# Side-chain changes in a nanobody against a DUF3768 domain-containing protein

The target is a DUF3768 domain-containing protein from Agrobacterium vitis.

Target sequence: METVPLPHGEAINFVNDCKRKSAKILGMELVYRRGGDLVLDNKNIVDFTMINYETRDWSSDADFLLRYLRDEGDHDALFVIVYE

Starting nanobody, numbered sequentially rather than by an antibody scheme: QVQLQESGGGLVAAGGSLRLSCAASGNTDSIYVMGWYRQAPGKERELVASIFSLGLINYADSVKGRFTISRDNAKNTVYLAMASLKPEDTAVYYCAADVARGTLLSRRGRPPHYYWGQGTQVTVSS

This is the structural model for those sequences.
Amino acid sequence: METVPLPHGEAINFVNDCKRKSAKILGMELVYRRGGDLVLDNKNIVDFTMINYETRDWSSDADFLLRYLRDEGDHDALFVIVYE
Amino acid sequence: QVQLQESGGGLVAAGGSLRLSCAASGNTDSIYVMGWYRQAPGKERELVASIFSLGLINYADSVKGRFTISRDNAKNTVYLAMASLKPEDTAVYYCAADVARGTLLSRRGRPPHYYWGQGTQVTVSS
Repeated sequence: METVPLPHGEAINFVNDCKRKSAKILGMELVYRRGGDLVLDNKNIVDFTMINYETRDWSSDADFLLRYLRDEGDHDALFVIVYE
Repeated sequence: QVQLQESGGGLVAAGGSLRLSCAASGNTDSIYVMGWYRQAPGKERELVASIFSLGLINYADSVKGRFTISRDNAKNTVYLAMASLKPEDTAVYYCAADVARGTLLSRRGRPPHYYWGQGTQVTVSS
């Protein structure tokens, strides 16, 4: 599953909701609005599925995203979150 | 087209330290992950450590607490600081990078298509 592109505050709310429901977050990517189009920022992607699933602590993935969004997240970006 | 150049390998005594460097050049704007793999003779290439452009870091269990990956974003360079080296760390170490192609969902379930460096030998004696 993936979200629509979410503004910064809505992305935080979505990650917190996934944490509360114990839903697995698979990754996040950034998109920007350019002249009416949505443009993927190819450099700013995280893919948690590239990490060993057998030792994975999925709550730590949500915590990583919350720290990133709080501390470094670009309020001009939109966030697409891929989840299960 | 991405080119990766490793440096810093060599011979070191058990318990010693080395620092590997990997500089990326070419079309680096779409690199979303870089990392280090290693291959010992007769074994498959295995992940050692990786770092995403957003700062997520992953380590193989066998190196946790001994190895540290870091990145200099301004130089498109990643480093692997290796401490408390053991003979079983002996391998050719390869720098790897993947570039984003399409969306995260469209790539799900597909292995990454890494660009690879030529490799640097690390030999831990005794």

All structures and binding effects described here are computed predictions, and none has been measured.

## 1. Y32E + G55L

In the starting binder, Y32 of CDR1 rests on target I45 and M50, while G55 of CDR2 grazes target F64. With Y32E + G55L, the modelled interface deteriorates sharply, and the starting design remains the current lead. The variant cannot be placed reliably on the target. A carboxylate beside nonpolar side chains may be costly, and leucine may not fit where glycine sits.

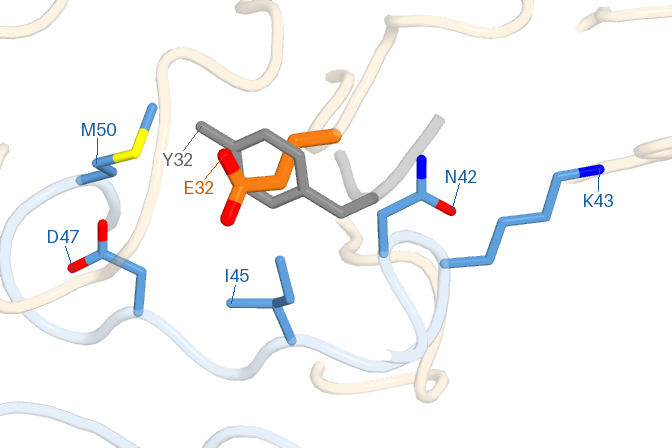
Binder Y32E, old side chain in gray and new in orange, with target residues including I45 and M50 in blue. The close-ups each come from a single predicted structure, whose polar contacts are dashed; the description keeps to bonds found in a majority of the models.

## 2. D29E + Y32E + T103D

This step combines Y32E with changes at two marginal positions: D29 in CDR1 brushes target K43, and T103 in CDR3 brushes target E29 and L40. The variant scores far below the current lead and is dropped. Its binding geometry is uncertain, but the acid at 32, shared with step 1, is a plausible liability.

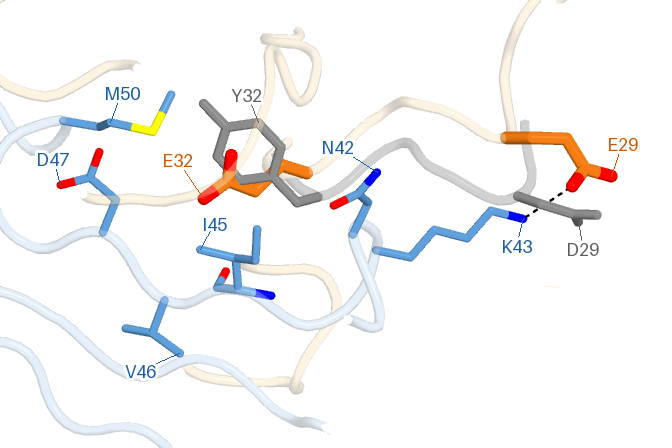
Binder Y32E and D29E near target K43, I45 and M50.

## 3. Y32P + L54I

Proline replaces binder Y32, and isoleucine replaces L54, a CDR2 residue lying against target N44, I45, V46 and Y68. The result is a predicted loss, and neither change is kept. No dependable complex emerges. Isoleucine preserves hydrophobic character, so suspicion falls more on proline, which removes the aromatic ring and constrains the backbone.

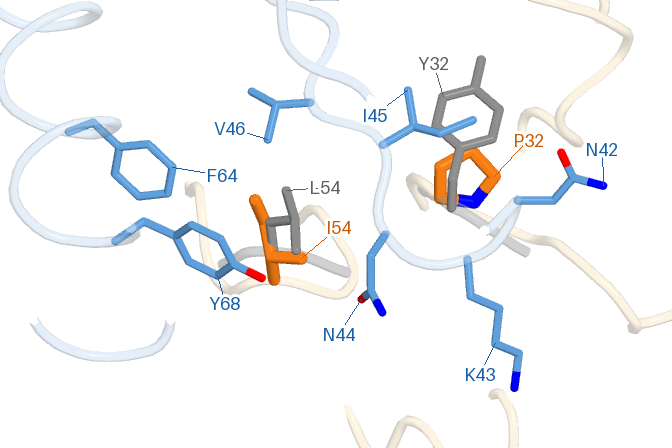
Binder L54I and Y32P with target N44, I45, V46 and Y68.

## 4. L104F + Y114F

Two CDR3 residues become phenylalanine. L104 contacts target G27, M28, E29, D47 and V82, with a backbone hydrogen bond to E29, whereas Y114 only skims target M50. The variant scores about level with the current lead, which stays. F104 meets target E29, V31 and V80, and F114 has no persistent partner. The new packing may offset the contacts given up.

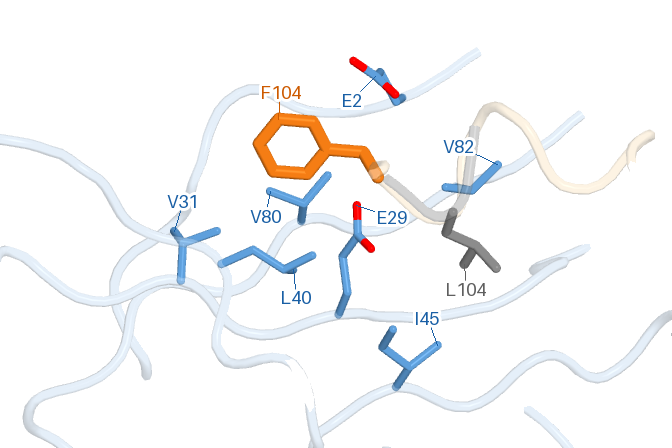
Binder L104F among target E29, V31, V80 and V82.

## 5. Y32W + L56M + A100T

Tryptophan enlarges the ring at binder position 32. The other changes affect L56 in CDR2, which lies on target V46, F48, I51 and F64, and A100 in CDR3, which touches target N42. The combination is computed to be strongly unfavorable and is discarded. Without a trustworthy placement, crowding by the larger residues at 32 and 100 is only a possibility.

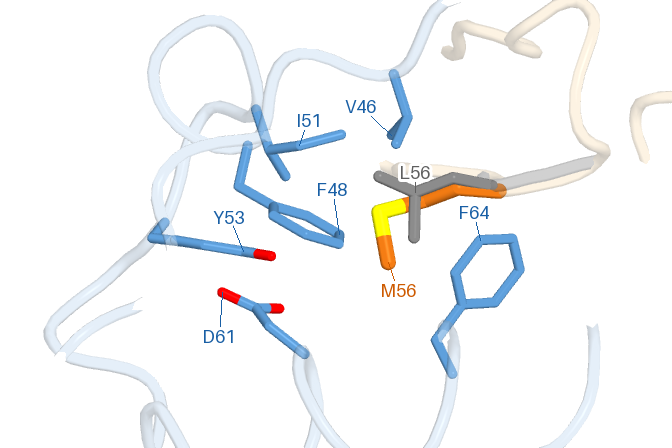
Binder L56M beside target V46, F48, I51 and F64.

## 6. Y32L + L104H

Leucine replaces the binder tyrosine over target I45 and M50, and histidine replaces the leucine on the target's G27–E29 strand. By the score, the variant is far inferior, so the current lead stands. The model settles on no convincing arrangement. Lost aromatic surface at 32 and added polarity at 104 could both contribute.

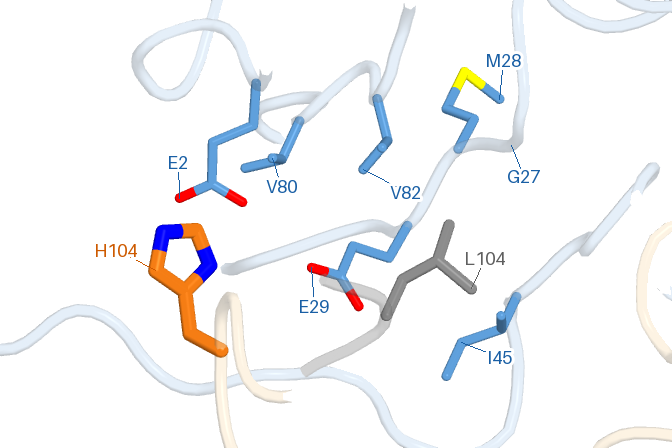
Binder L104H, laid onto the earlier design's pose, near target G27, M28, E29 and V82.

## 7. D29S + Y32N

Within CDR1, D29S removes a charge at the edge of target K43, and Y32N swaps the ring on target I45 and M50 for a short amide. The modelled interface deteriorates, and the pair is set aside. The new contacts cannot be assigned, although asparagine probably covers this nonpolar patch poorly.

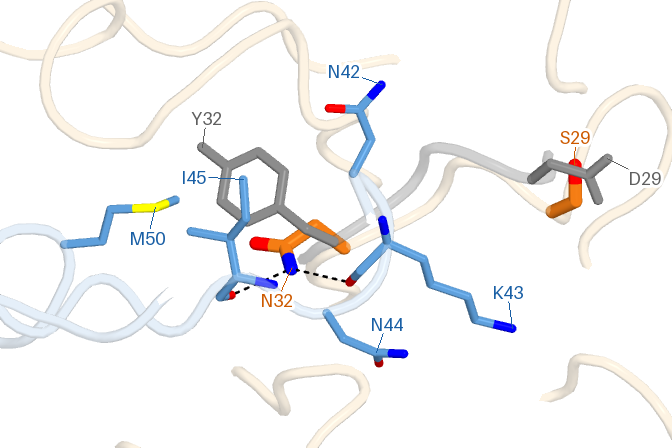
Binder Y32N and D29S with target K43, I45 and M50.

## 8. Y32K + L54Y + L104R

Positive charges replace binder Y32, on target I45 and M50, and binder L104, on target M28 and V82. Binder L54, next to target Y68, grows to tyrosine. A large predicted loss follows, leaving the current lead in place. No reliable geometry is available, but burying charges at packing positions would be expected to carry a penalty.

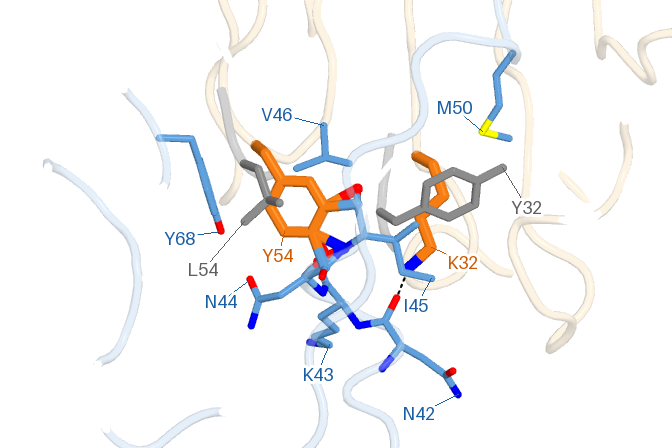
Binder L54Y and Y32K near target I45, V46, M50 and Y68.

## 9. Y32F + G55V

Y32F removes only the hydroxyl from the binder ring on target I45 and M50, while G55V adds a branched side chain near target F64. The variant scores far below the current lead and is not retained. Its position on the target is unresolved. Since the ring survives, a need for glycine's small size or backbone freedom at 55 is plausible, though the hydroxyl may matter too.

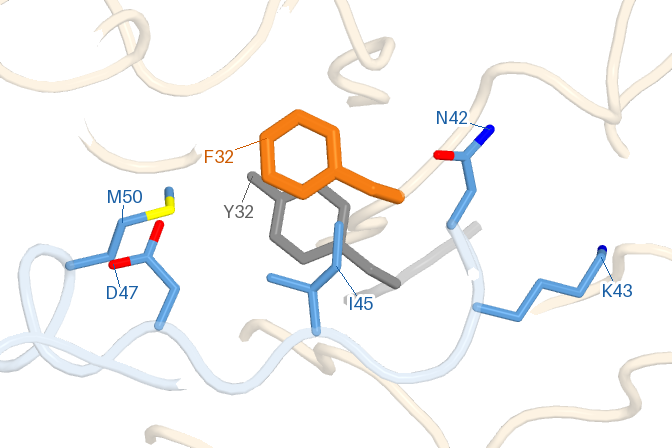
Binder Y32F beside target I45, D47 and M50.

## 10. S53V + L105A

S53 in CDR2 leans on target K43 and hydrogen-bonds to its backbone, and L105 in CDR3 touches target E2. S53V + L105A yields a predicted gain and becomes the current lead. Both positions keep their partners, although V53 lacks the hydrogen bond. Elsewhere, binder S30 gains a hydrogen bond to target N42, and binder T103 settles against target L40. Valine may suit the aliphatic stem of the lysine, and alanine may let CDR3 sit closer, but the effects are not separated.

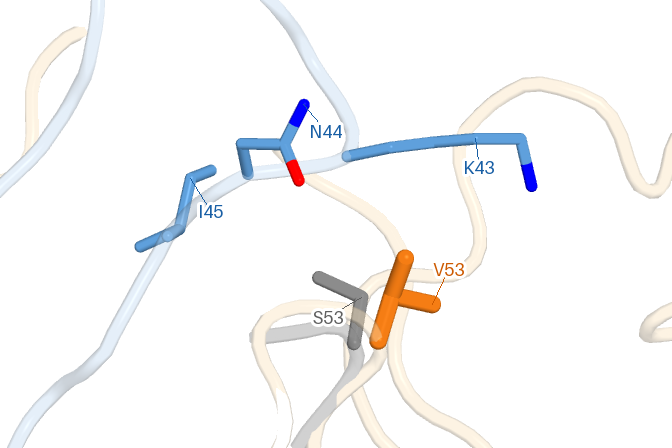
Binder S53V with target K43, N44 and I45.

## 11. A100P + A105L

In CDR3, A100 on target N42 becomes proline, and A105 on target E2 reverts to leucine. The pair is computed to be unfavorable and is not carried forward. P100 touches target N42 and I45, and L105 shifts to target M1 and V82. However, binder T103 leaves target L40 and binder R108 leaves target L26, suggesting that local additions disturb the rest of the loop.

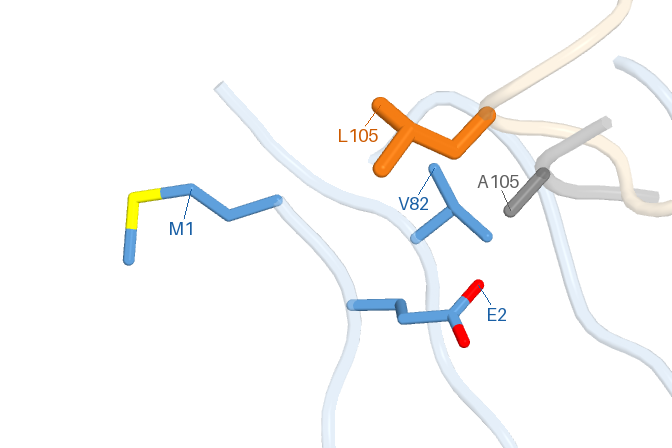
Binder A105L near target M1, E2 and V82.

## 12. Y32H + L56G + N58I

In the current lead, Y32 contacts target K43, I45 and M50, L56 covers target V46, F48 and F64, and N58 in CDR2 meets target I51. Under Y32H + L56G + N58I, the modelled interface deteriorates severely, and the changes are dropped. The complex is too uncertain to interpret, though glycine would presumably leave the hydrophobic patch around target F48 uncovered.

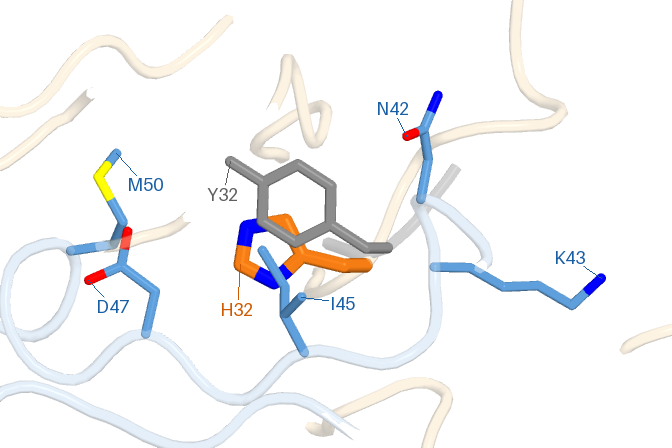
Binder Y32H with target K43, I45 and M50.

## 13. G55S + G109W

Two binder glycines acquire side chains: G55, in light contact with target F64, and G109 in CDR3, which has no stable target partner. The variant is far inferior by the score and is rejected. S55 still only grazes F64, W109 finds no lasting contact, and binder T103 loses target L40. These small differences hardly explain the outcome, which may reflect loop strain.

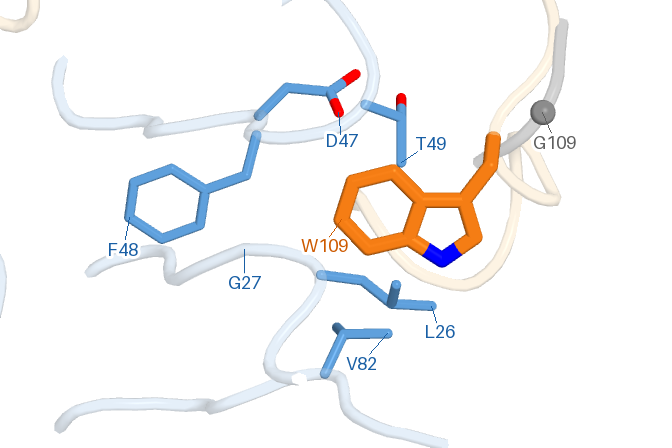
Binder G109W with target L26, D47, T49 and V82.

## 14. I31T + L56N

Polar residues replace I31 in CDR1, at the fringe of target K43, and binder L56, over target V46, F48 and F64. The predicted loss is large, and the current lead is unchanged. No credible binding mode is found. A short amide is probably a poor substitute for leucine on these nonpolar residues.

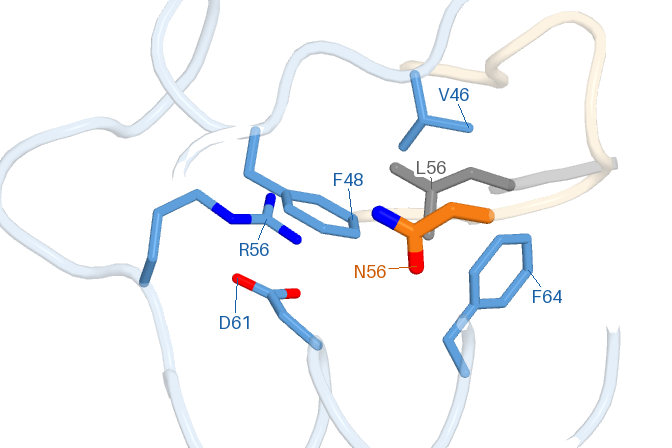
Binder L56N beside target V46, F48 and F64.

## 15. S30L + L54Q + T103R

Binder S30 in CDR1 hydrogen-bonds to target N42, binder L54 nestles among target N44, I45, F64 and Y68, and binder T103 rests on target L40. S30L + L54Q + T103R scores far below the current lead and is discarded. Its contacts are undetermined, but it removes a hydrogen-bonding group and brings an amide and a charge to largely nonpolar sites, any of which could be costly.

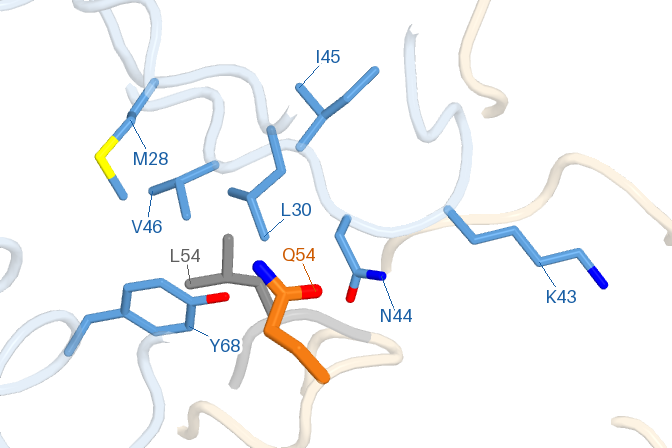
Binder L54Q among target N44, I45, V46 and Y68.

## 16. L54I + L56Y

Two CDR2 leucines change: L54, between target N44, I45, F64 and Y68, and L56, on target V46, F48 and F64. The modelled interface improves, making this variant the current lead. I54 keeps its neighbors and adds target V46. Y56 retains the hydrophobic packing and hydrogen-bonds to target R56 and D61, while binder R108 gains a salt bridge to target E84. Tyrosine appears to match both the patch and its charged rim, although neither change is tested alone. The result also suggests that L54I is not the main liability in step 3.

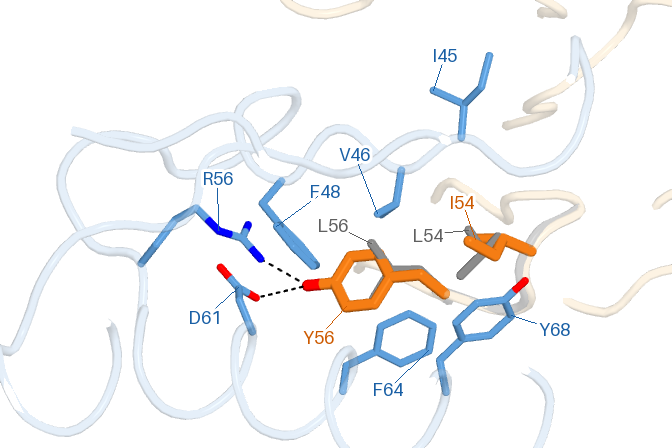
Binder L54I and L56Y with target V46, F48, R56, D61 and F64.

## 17. S30Y + N58A + R108L

Binder S30 hydrogen-bonds to target N42, binder N58 touches target I51, and binder R108 lies on target L26 while pairing with target E84. S30Y + N58A + R108L is superior by the score and takes over as the current lead. Y30 packs against N42, A58 keeps I51, and L108 spans target L26, D47 and V82. Binder L104 also reaches target I45, though binder T103 loses target L40. Broader packing seems to outweigh the lost hydrogen bond and salt bridge, with each change's share unknown.

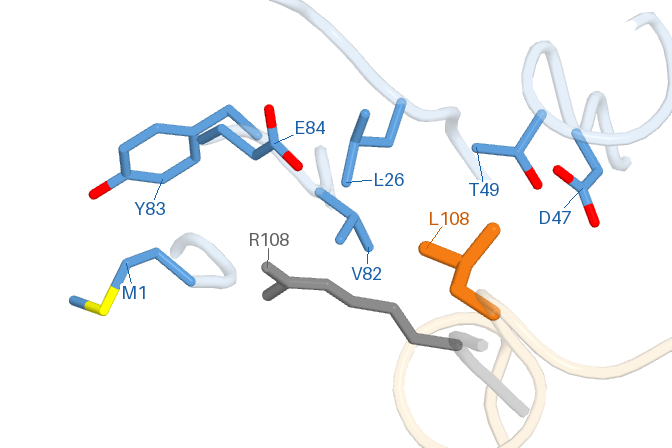
Binder R108L near target L26, D47, V82 and E84.

## 18. Y32S + A105R

Serine replaces binder Y32, on target K43, I45 and M50, and arginine replaces binder A105, on target E2. The outcome is a predicted loss, so the current lead holds. S32 no longer reaches M50, and R105 touches E2 without a modelled salt bridge. Binder Y30 and L104 also lose target N42 and I45, respectively, hinting that the ring at 32 supports neighboring contacts.

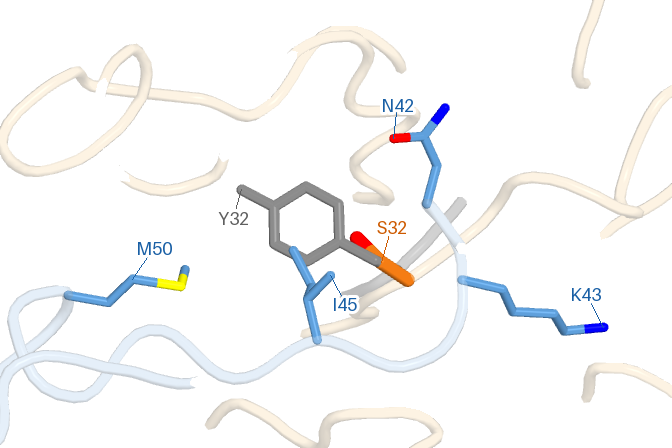
Binder Y32S with target N42, K43, I45 and M50.

## The final design and what the predictions favor

The best design comes from step 17 and carries S30Y + S53V + L54I + L56Y + N58A + L105A + R108L. It scores far above the start, and its interface is predicted with confidence.

Final sequence: QVQLQESGGGLVAAGGSLRLSCAASGNTDYIYVMGWYRQAPGKERELVASIFVIGYIAYADSVKGRFTISRDNAKNTVYLAMASLKPEDTAVYYCAADVARGTLASRLGRPPHYYWGQGTQVTVSS

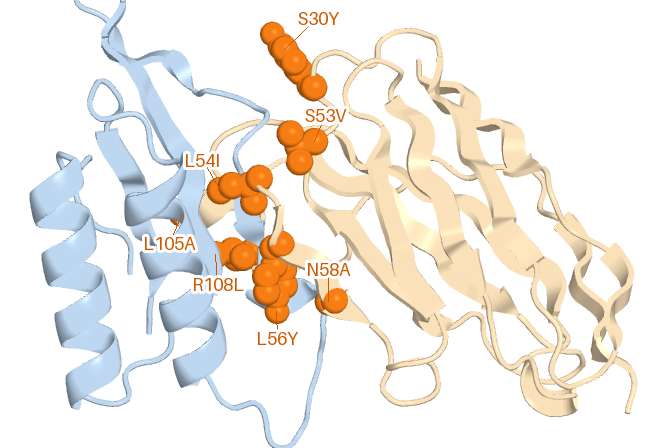
The final complex, with the target in pale blue, the binder in pale orange and side chains that differ from the start as orange spheres.

The predictions favor hydrophobic coverage of target I45, V46, F48, M50 and F64. On the binder, this means tyrosine at 32, the unchanged F52, a branched aliphatic residue at 54, and tyrosine at 56, whose hydroxyl can reach target R56 and D61. In CDR3, leucines at 104 and 108 cover the target strands around L26, M28 and V82, with phenylalanine apparently tolerated at 104. Binder Y30, V53 and alanines at 58, 100 and 105 complete the edges.

The predictions disfavor replacing binder Y32, giving G55 a side chain, and placing charged or small polar residues at the main packing positions. Because every step combines changes, these preferences are inferences from recurring patterns.